Q: The target is PsbP-related protein from Deinococcus, and the binder is a nanobody. Residues are numbered sequentially along each chain.
Target sequence: MPLHATRASVFLACVLLNLSAQAGATPFHDAELGFSFQPPSGWKKRAVAGARVAYLAPEQIGGHTPNLNLVVTTSPTPITAQVIREGLAGIRAGIPDMRNYSEKQVRVAGATAYLLSYDGAARGQSLHAEQLVLVKANRVYTLTGGAPSSLGGRYSPIFQKVFRSVRFTK
Starting binder sequence: EVQLVESGGGLVQTGDSLRLSCAASGSISGLYLMAWFRQAPGKQRELVARVNLGGRTDYADFAKVRFTISRDTAKQTVYLQMSSLRPEDTAVYYCAVWQGLLRYWGQGTQVTVSS

Predicted complex (target, then binder):
């Protein structure tokens, strides 16, 4: 089964693996980037191509494993307000059947960030996504939490707790 | 990093067809929107067509009838089939892809349509 080929839905970060739970007491820390966050309690760390790291919930619901992942992208040029606006417009255009989109600029860990929330389609299933998008030092850090749309209320607090735990050490 | 390589441009005559290709390579995970833009001399770069993760396409008005965008997800390649070409289609055609908040551009391929 080509789980990596279904990364066409990668924006919703649907990675299917099962696992022994590692308690969320172990923070994710990337020493090269000076970036850290506290993953959800009981979620299992997994390697996913294209993601810096991914965490999978211990449960699977309707064929979907709720998950959270980090993607880091580096710009060869300064990240201007226009680059950000075009990027956000690209997200809105790029997600199949996007609904219930909301966008809020916030400050997280001393940096400007964007909180996104929306529903979209993947493999015949409606999924809820929440993203924290931070811009620092010509890099964009994107944390994405995903779950079935019917369970967005259950998983939203879990994703939001992770977003509040983000730190830069430098 | 994403590298984009366009090909398929050239000099053609009114009424001809061309197929442009753009292959993405490098760190290509998470490409969720792919597009073609064009820029004629002295004009701003403009969207021609785009295709999202679900295969949905959007076209500029001038392209809706004569151009078809498609993508091959296995090859991470986006195509633009252009037919019934006219002199006003003369431009540099650019591939664009989105990854995260960032949009990456190819170097462009020249399309020149003579009378």
């Amino acid at each position: 089964m080509p789980l990596h080929a279904t990364r066409a839905s990668v924006f919703l970060a649907c990675v299917l693996l099962n696992l022994s739970a590692q308690a969320g007491a172990t923070p994710f820390h990337d020493a090269e980037l000076g970036f850290s966050f506290q993953p959800p309690s009981g979620w299992k760390k997994r390697a996913v191509a294209g993601a810096r790291v991914a965490y999978l919930a211990p449960e699977q619901i309707g064929g979907h494993t709720p998950n959270l992942n980090l993607v880091v992208t580096t710009s060869p040029t300064p990240i201007t307000a226009q680059v950000i606006r075009e990027g956000l417009a690209g997200i809105r255009a790029g997600i199949p059947d996007m609904r219930n989109y909301s966008e809020k600029q916030v400050r997280v860990a001393g940096a400007t960030a964007y909180l996104l929330s929306y529903d979209g389609a993947a493999r015949g299933q409606s999924l809820h996504a929440e993203q924290l998008v931070l811009v620092k030092a010509n890099r964009v850090y994107t944390l994405t939490g995903g779950a079935p749309s019917s369970l967005g209320g259950r998983y939203s607090p879990i994703f939001q707790k992770v977003f509040r735990s983000v730190r830069f050490t430098k | 990093e994403v590298q984009l390589v366009e090909s398929g441009g050239g000099l053609v005559q009114t009424g001809d067809s061309l197929r442009l290709s753009c292959a993405a390579s490098g760190s290509i995970s998470g490409l969720y929107l792919m597009a073609w833009f064009r820029q004629a001399p002295g004009k701003q770069r403009e969207l021609v067509a785009r295709v999202n993760l679900g295969g949905r396409t959007d076209y500029a008005d001038f392209a809706k009838v004569r151009f078809t965008i498609s993508r091959d997800t296995a090859k991470q390649t986006v195509y633009l089939q252009m037919s019934s070409l006219r002199p006003e289609d003369t431009a540099v055609y650019y591939c664009a892809v989105w990854q995260g908040l960032l949009r990456y551009w190819g170097q462009g391929t020249q399309v020149t349509v003579s009378s």
How does the starting design sit?

A: All three CDRs take part. In CDR1, Tyr32 and Leu33 lie on the target's glycine-rich helical stretch, around Gly90, Ala93 and Gly94, while Ser29 reaches Ala49 and Gly50 in a loop. In CDR2, Asn52 meets Gly94 and Leu53 meets Pro96. CDR3 supplies the rest: Leu101 sits among target residues Ile84, Gly87, Leu88, Val133 and Val140, Leu102 lies along the strand at Thr73 and Thr74, and Arg103 forms a salt bridge with Glu86. Both the structures and the binding outcomes here are computed, the latter by scoring modelled interfaces; nothing has been measured.

Q: The first step combines tyrosine in place of Leu33 with alanine in place of Leu101. Is the pair deleterious to binding of the target?

A: Yes, it is predicted to be deleterious. Leu33 covers target Gly90, Ala93 and Gly94, and Leu101 fills the greasy area around Leu88 and Val133. With both changed, the model no longer places the binder reliably, so the new contacts can't be read. Alanine is much smaller than leucine and probably leaves that area underfilled, but the two mutations are not separated here.

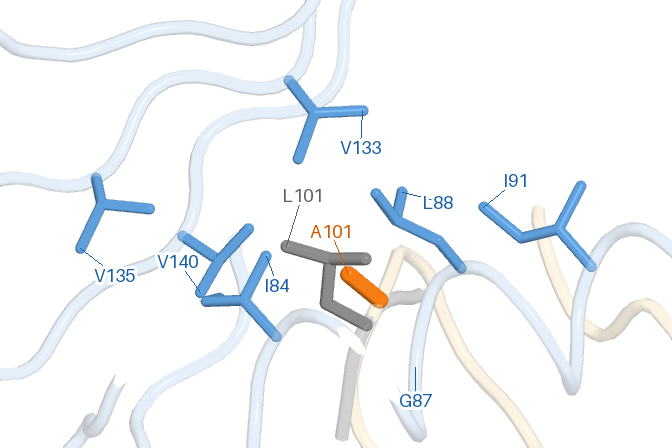
Alanine in place of the binder's Leu101, near target residues Ile84, Leu88, Val133 and Val140, with the old side chain gray, the new one orange and the target's residues blue. Each close-up shows one of several predicted models, with close polar atoms joined by dashes; some don't hold up in repeat predictions, and the text doesn't count them.

Q: Now isoleucine alone in place of Leu33. Which direction does the affinity for the target move?

A: Downward, by prediction. The leucine's contacts with target Gly90, Ala93 and Gly94 are not replaced by any trustworthy arrangement. Isoleucine is just as hydrophobic and about the same size, so the likely issue is side-chain shape: hydrophobicity alone doesn't seem to be enough here.

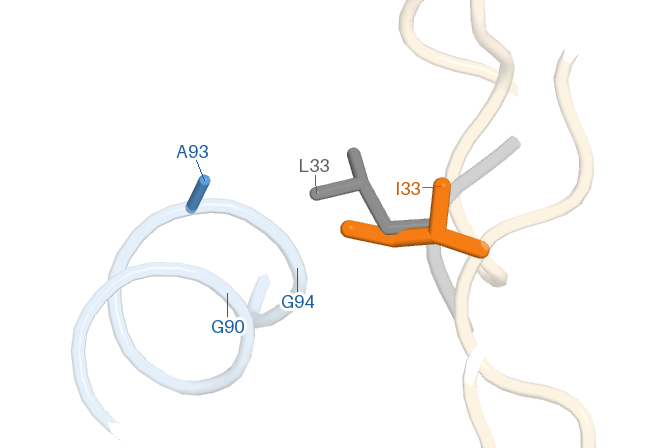
Isoleucine in place of the binder's Leu33, with target residues Gly90, Ala93 and Gly94.

Q: The next step puts isoleucine in place of Tyr32 and arginine in place of Gln99. Briefly: these two mutations and binding?

A: The prediction is that they improve it, and the pair becomes the current lead. Tyr32 lay over target Gly90, Ile91 and Gly94; Ile32 makes a narrower contact, with Ile91 alone. Gln99 only touched Thr73, whereas Arg99 keeps that contact and adds a hydrogen bond to the backbone of Gly50. The longer, charged side chain plausibly helps by reaching that backbone, though the step can't say which mutation matters more.

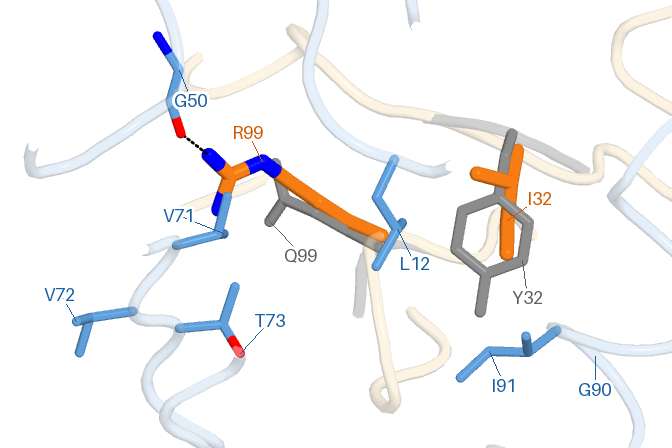
Isoleucine in place of the binder's Tyr32 and arginine in place of its Gln99, near target residues Gly50, Thr73, Gly90 and Ile91.

Q: In a hypothetical where the current lead acquires arginine in place of Leu33, which direction would binding move?

A: Downward, most likely, and by a large predicted margin. Leu33 still rests on target Gly90, Ala93 and Gly94, and the arginine variant has no dependable modelled pose. A positive charge is probably costly to bury against this small, nonpolar surface, which offers it no obvious partner.

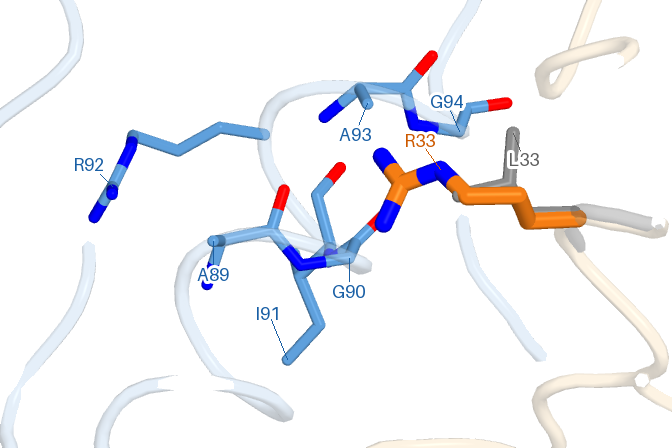
Arginine in place of the binder's Leu33, laid onto the earlier design's pose, with target residues Gly90, Ala93 and Gly94.

Q: We are trying to decide which designs to keep, so may I ask whether the variant with isoleucine in place of Gly100 and phenylalanine in place of Arg103 should bind the target worse than the current lead?

A: Yes, far worse than the lead, according to the predictions. Gly100 makes only glancing contact with target Gly87 and Ile91, but Arg103 holds a salt bridge with Glu86. Phenylalanine carries no charge and cannot keep that bridge, a likely part of the loss. The share due to Ile100 is unknown, and the modelled interface is too uncertain to show what replaces the old contacts.

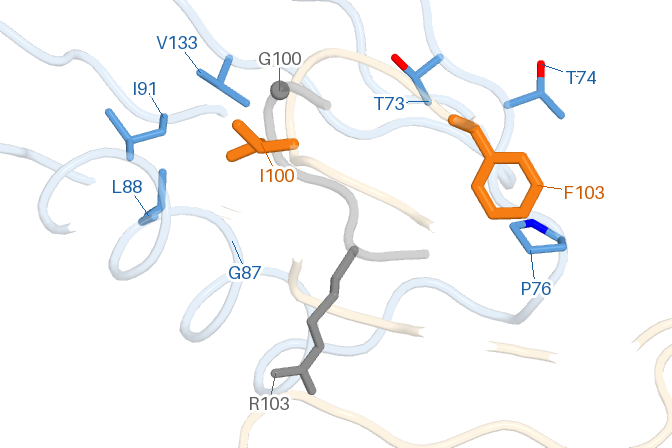
Isoleucine in place of the binder's Gly100 and phenylalanine in place of its Arg103, near target residues Thr74, Gly87, Leu88 and Ile91.

Q: Tryptophan in place of Gly54, together with tyrosine in place of Arg99: is that deleterious to binding?

A: Yes, strongly deleterious, by prediction. Gly54 merely grazes target Pro96, while Arg99 bonds to the backbone of Gly50 and lies against Thr73. No reliable placement survives the double change. Tryptophan is very bulky where glycine had no side chain at all, so crowding is a plausible cause, but losing Arg99 could contribute too.

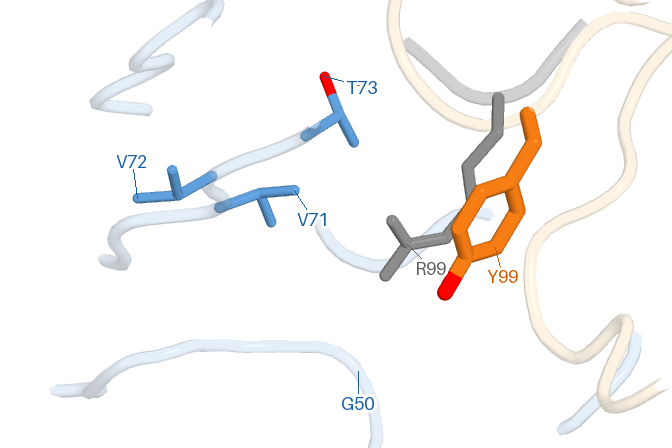
Tyrosine in place of the binder's Arg99, with target residues Gly50, Val71, Val72 and Thr73.

Q: Next, isoleucine in place of Leu53 and lysine in place of Arg103. Which way does affinity move?

A: Downward, the model predicts. Lys103 is also positively charged and keeps the salt bridge with target Glu86. Ile53 still touches Pro96, but the backbone-to-backbone hydrogen bond between residue 53 and target Gly94 is gone. That lost bond may explain the drop, although a subtler cost of lysine can't be excluded.

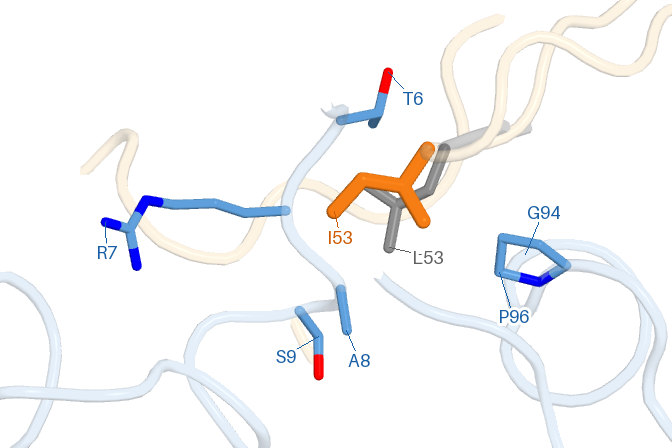
Isoleucine in place of the binder's Leu53, near target residues Gly94 and Pro96.

Q: Briefly: threonine in place of Leu33 plus tryptophan in place of Leu53, and binding?

A: The pair impairs it badly in the predictions. Leu33 covers the Gly90 to Gly94 stretch of the target, and Leu53 pairs with Gly94 and touches Pro96; neither set of contacts can be confirmed afterwards. Threonine is smaller and more polar than leucine, which probably suits this nonpolar patch less well. Tryptophan's separate effect is unresolved.

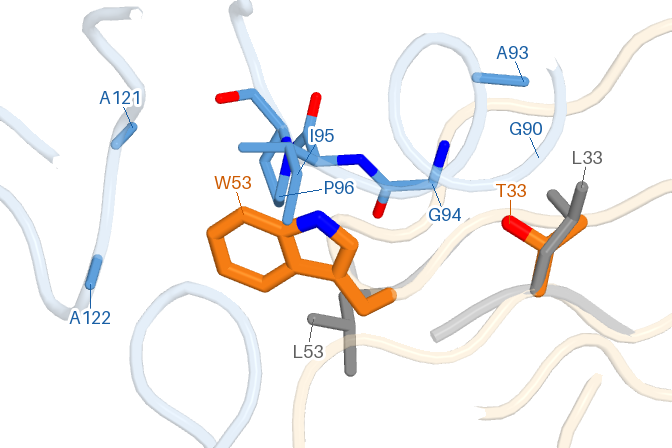
Threonine in place of the binder's Leu33 and tryptophan in place of its Leu53, laid onto the earlier design's pose, near target residues Gly90, Ala93, Gly94 and Pro96.

Q: Suppose the current lead acquires phenylalanine in place of Gly54 and valine in place of Leu101. Which direction would binding move?

A: Downward, most likely, and far. Gly54 is again at the edge of target Pro96, and Leu101 is again the side chain among Ile84, Leu88, Val133 and Val140. Valine is hydrophobic but shorter than leucine, so it may fill that area poorly; the bulky Phe54 may also be at fault. With no settled pose, the contacts cannot divide the blame.

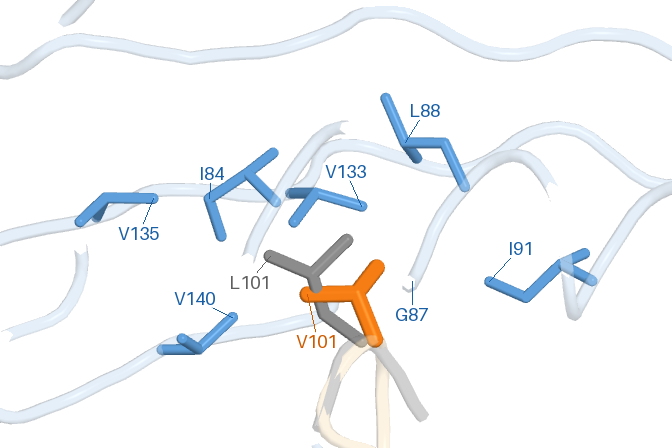
Valine in place of the binder's Leu101, near target residues Ile84, Leu88, Val133 and Val140.

Q: Should the variant with phenylalanine in place of Ser29 bind the target worse than the current lead?

A: No, it should bind better, by prediction, and it takes over as the current lead. In the previous lead Ser29 has only slight contact with target Ala49 and Gly50. Phe29 spreads over Val48, Gly50, Ala51, Asn69 and Val71. A large aromatic side chain likely gains by covering this mostly nonpolar surface, and here the mutation stands alone, so the gain is its own.

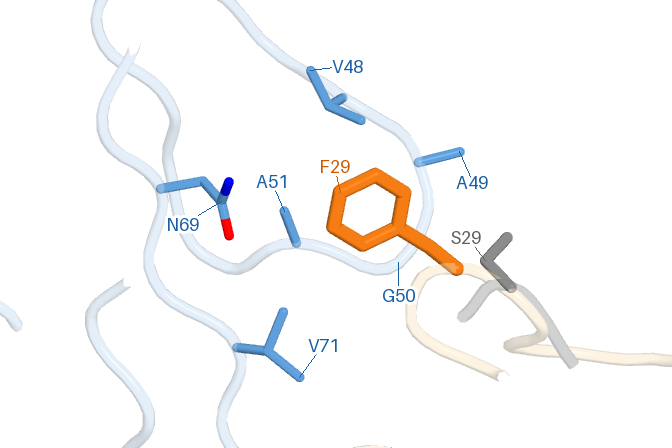
Phenylalanine in place of the binder's Ser29, near target residues Val48, Gly50, Ala51, Asn69 and Val71.

Q: With Phe29 in the lead, consider isoleucine in its place and threonine in place of Arg99. Is this pair deleterious?

A: Yes, the predictions call it deleterious. Ile29 touches only target Gly50, losing most of phenylalanine's coverage. Thr99 loses the hydrogen bond to the Gly50 backbone and scarcely reaches Thr73, and nearby Leu102 lets go of Thr74. Both replacements are smaller than what they replace, which fits the reduced contact, but their individual costs are not known.

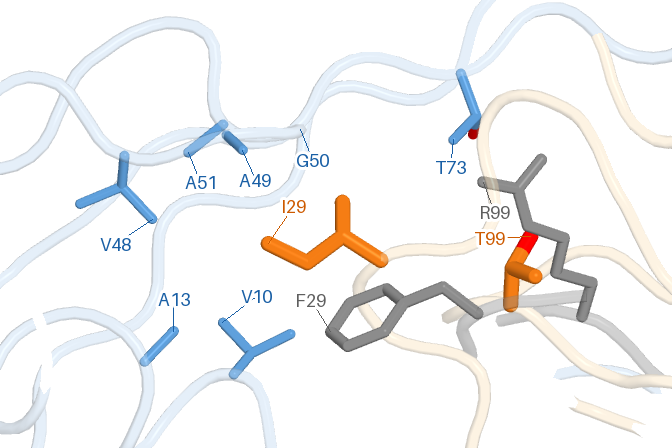
Isoleucine in place of the binder's Phe29 and threonine in place of its Arg99, near target residues Val48, Gly50, Ala51 and Thr73.

Q: Now isoleucine in place of Leu31 and leucine in place of Gly100. Which direction does affinity move?

A: Upward, with a large predicted gain, so this variant becomes the current lead. Residue 31 has no steady contact with the target before or after. Gly100 had little, whereas Leu100 packs against target Phe11, Val71 and Thr142, and Tyr104 gains a hydrogen bond to the backbone of Thr74. The new hydrophobic contact at 100 is the likelier source of the gain, though Ile31 was not tested separately.

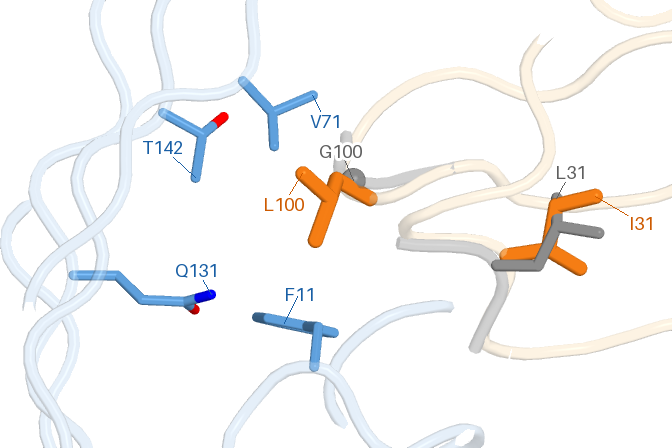
Leucine in place of the binder's Gly100 and isoleucine in place of its Leu31, near target residues Phe11, Val71 and Thr142.

Q: Briefly: tryptophan in place of Leu102, and binding?

A: It impairs it, by prediction. Trp102 reaches further, to target Ile79 and Val83, but gives up Thr74. Elsewhere, Asn52 loses its hydrogen bond to the backbone of Ala93, Trp98 loses one to the backbone of Glu86, and Arg99 no longer touches Thr73. The larger side chain probably disturbs its surroundings more than its added contacts repay.

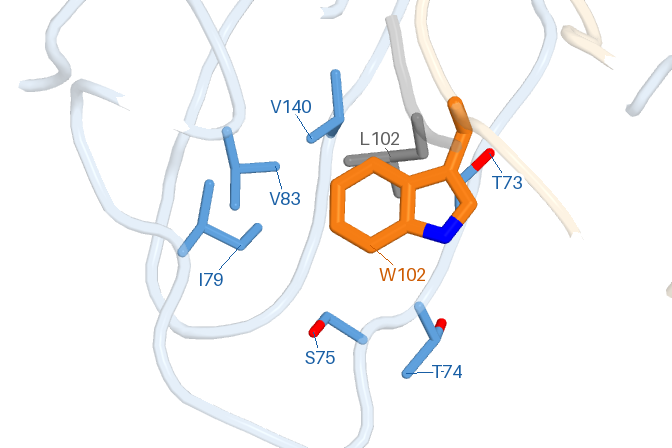
Tryptophan in place of the binder's Leu102, near target residues Thr73, Ser75, Ile79, Val83 and Val140.

Q: If the current lead acquires valine in place of Gly30 and phenylalanine in place of Tyr104, where would binding go?

A: Most likely downward. Val30 makes no steady contact, and Gly30 had only brushed target Phe11. Phe104 still lies on Pro76 and also meets Thr73, but without tyrosine's hydroxyl it loses the hydrogen bond to the Thr74 backbone. That loss is a reasonable explanation, with valine's effect left open.

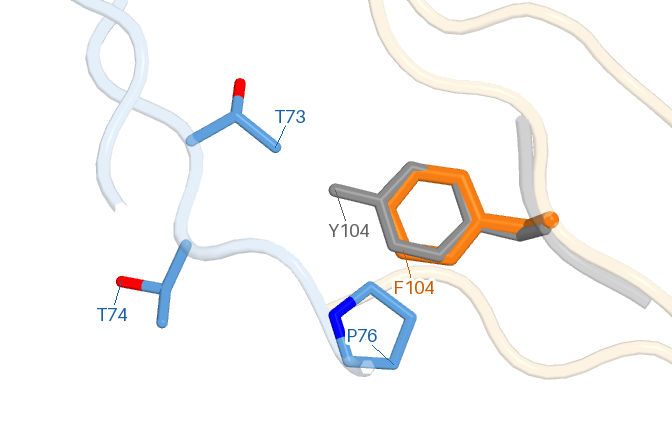
Phenylalanine in place of the binder's Tyr104, with target residues Thr73, Thr74 and Pro76.

Q: And should the variant with tryptophan in place of Phe29 bind worse than the current lead?

A: No, about the same, by prediction, so the lead stays as it is. Trp29 holds Val48, Gly50, Ala51 and Val71 and adds Asn69, while Asn52 loses its hydrogen bond to the backbone of Ala93. These changes may offset each other; either large aromatic seems to serve here.

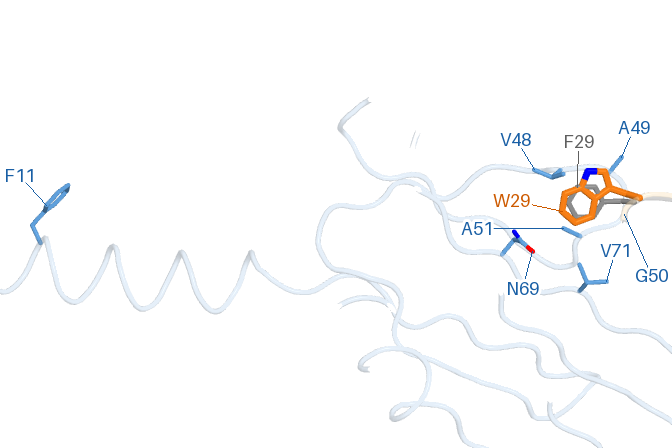
Tryptophan in place of the binder's Phe29, near target residues Val48, Gly50, Ala51, Asn69 and Val71.

Q: Which design is the overall best, then?

A: The lead that carries Phe29, Ile31, Ile32, Arg99 and Leu100. It is predicted to bind far better than the starting design, with a confidently modelled interface.
Final binder sequence: EVQLVESGGGLVQTGDSLRLSCAASGSIFGIILMAWFRQAPGKQRELVARVNLGGRTDYADFAKVRFTISRDTAKQTVYLQMSSLRPEDTAVYYCAVWRLLLRYWGQGTQVTVSS

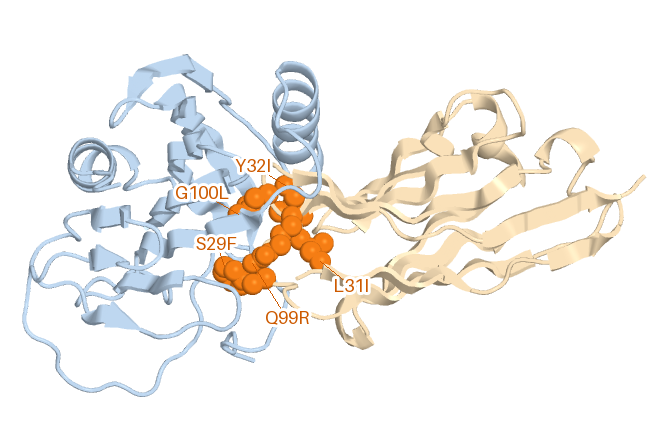
The whole final complex, with the target pale blue, the binder pale orange and the side chains that differ from the start shown as orange spheres.

Q: What does this target want from a binder?

A: The predictions favor a mostly hydrophobic surface held in place by a few polar contacts. At 33, keep leucine against target Gly90, Ala93 and Gly94: isoleucine and arginine each fail alone, arginine more severely. At 29, use a large aromatic to cover Val48 to Ala51 and Val71. At 100, leucine looks favorable beside Phe11 and Val71, but isoleucine appeared only in a failed pair, so hydrophobicity there is no guarantee.

Keep leucine at 101, where the smaller alanine and valine appeared only in losing pairs, and at 102, where tryptophan alone does worse. Leucine at 53 is also the safer choice, though its replacements were never isolated. For polar contacts, favor arginine at 103 facing Glu86, arginine at 99 reaching the Gly50 backbone, and tyrosine at 104 bonding to the Thr74 backbone; the evidence for each comes from combined mutations. Avoid charge at 33, and be wary of bulky aromatics at 54, since both pairs containing one fare far worse.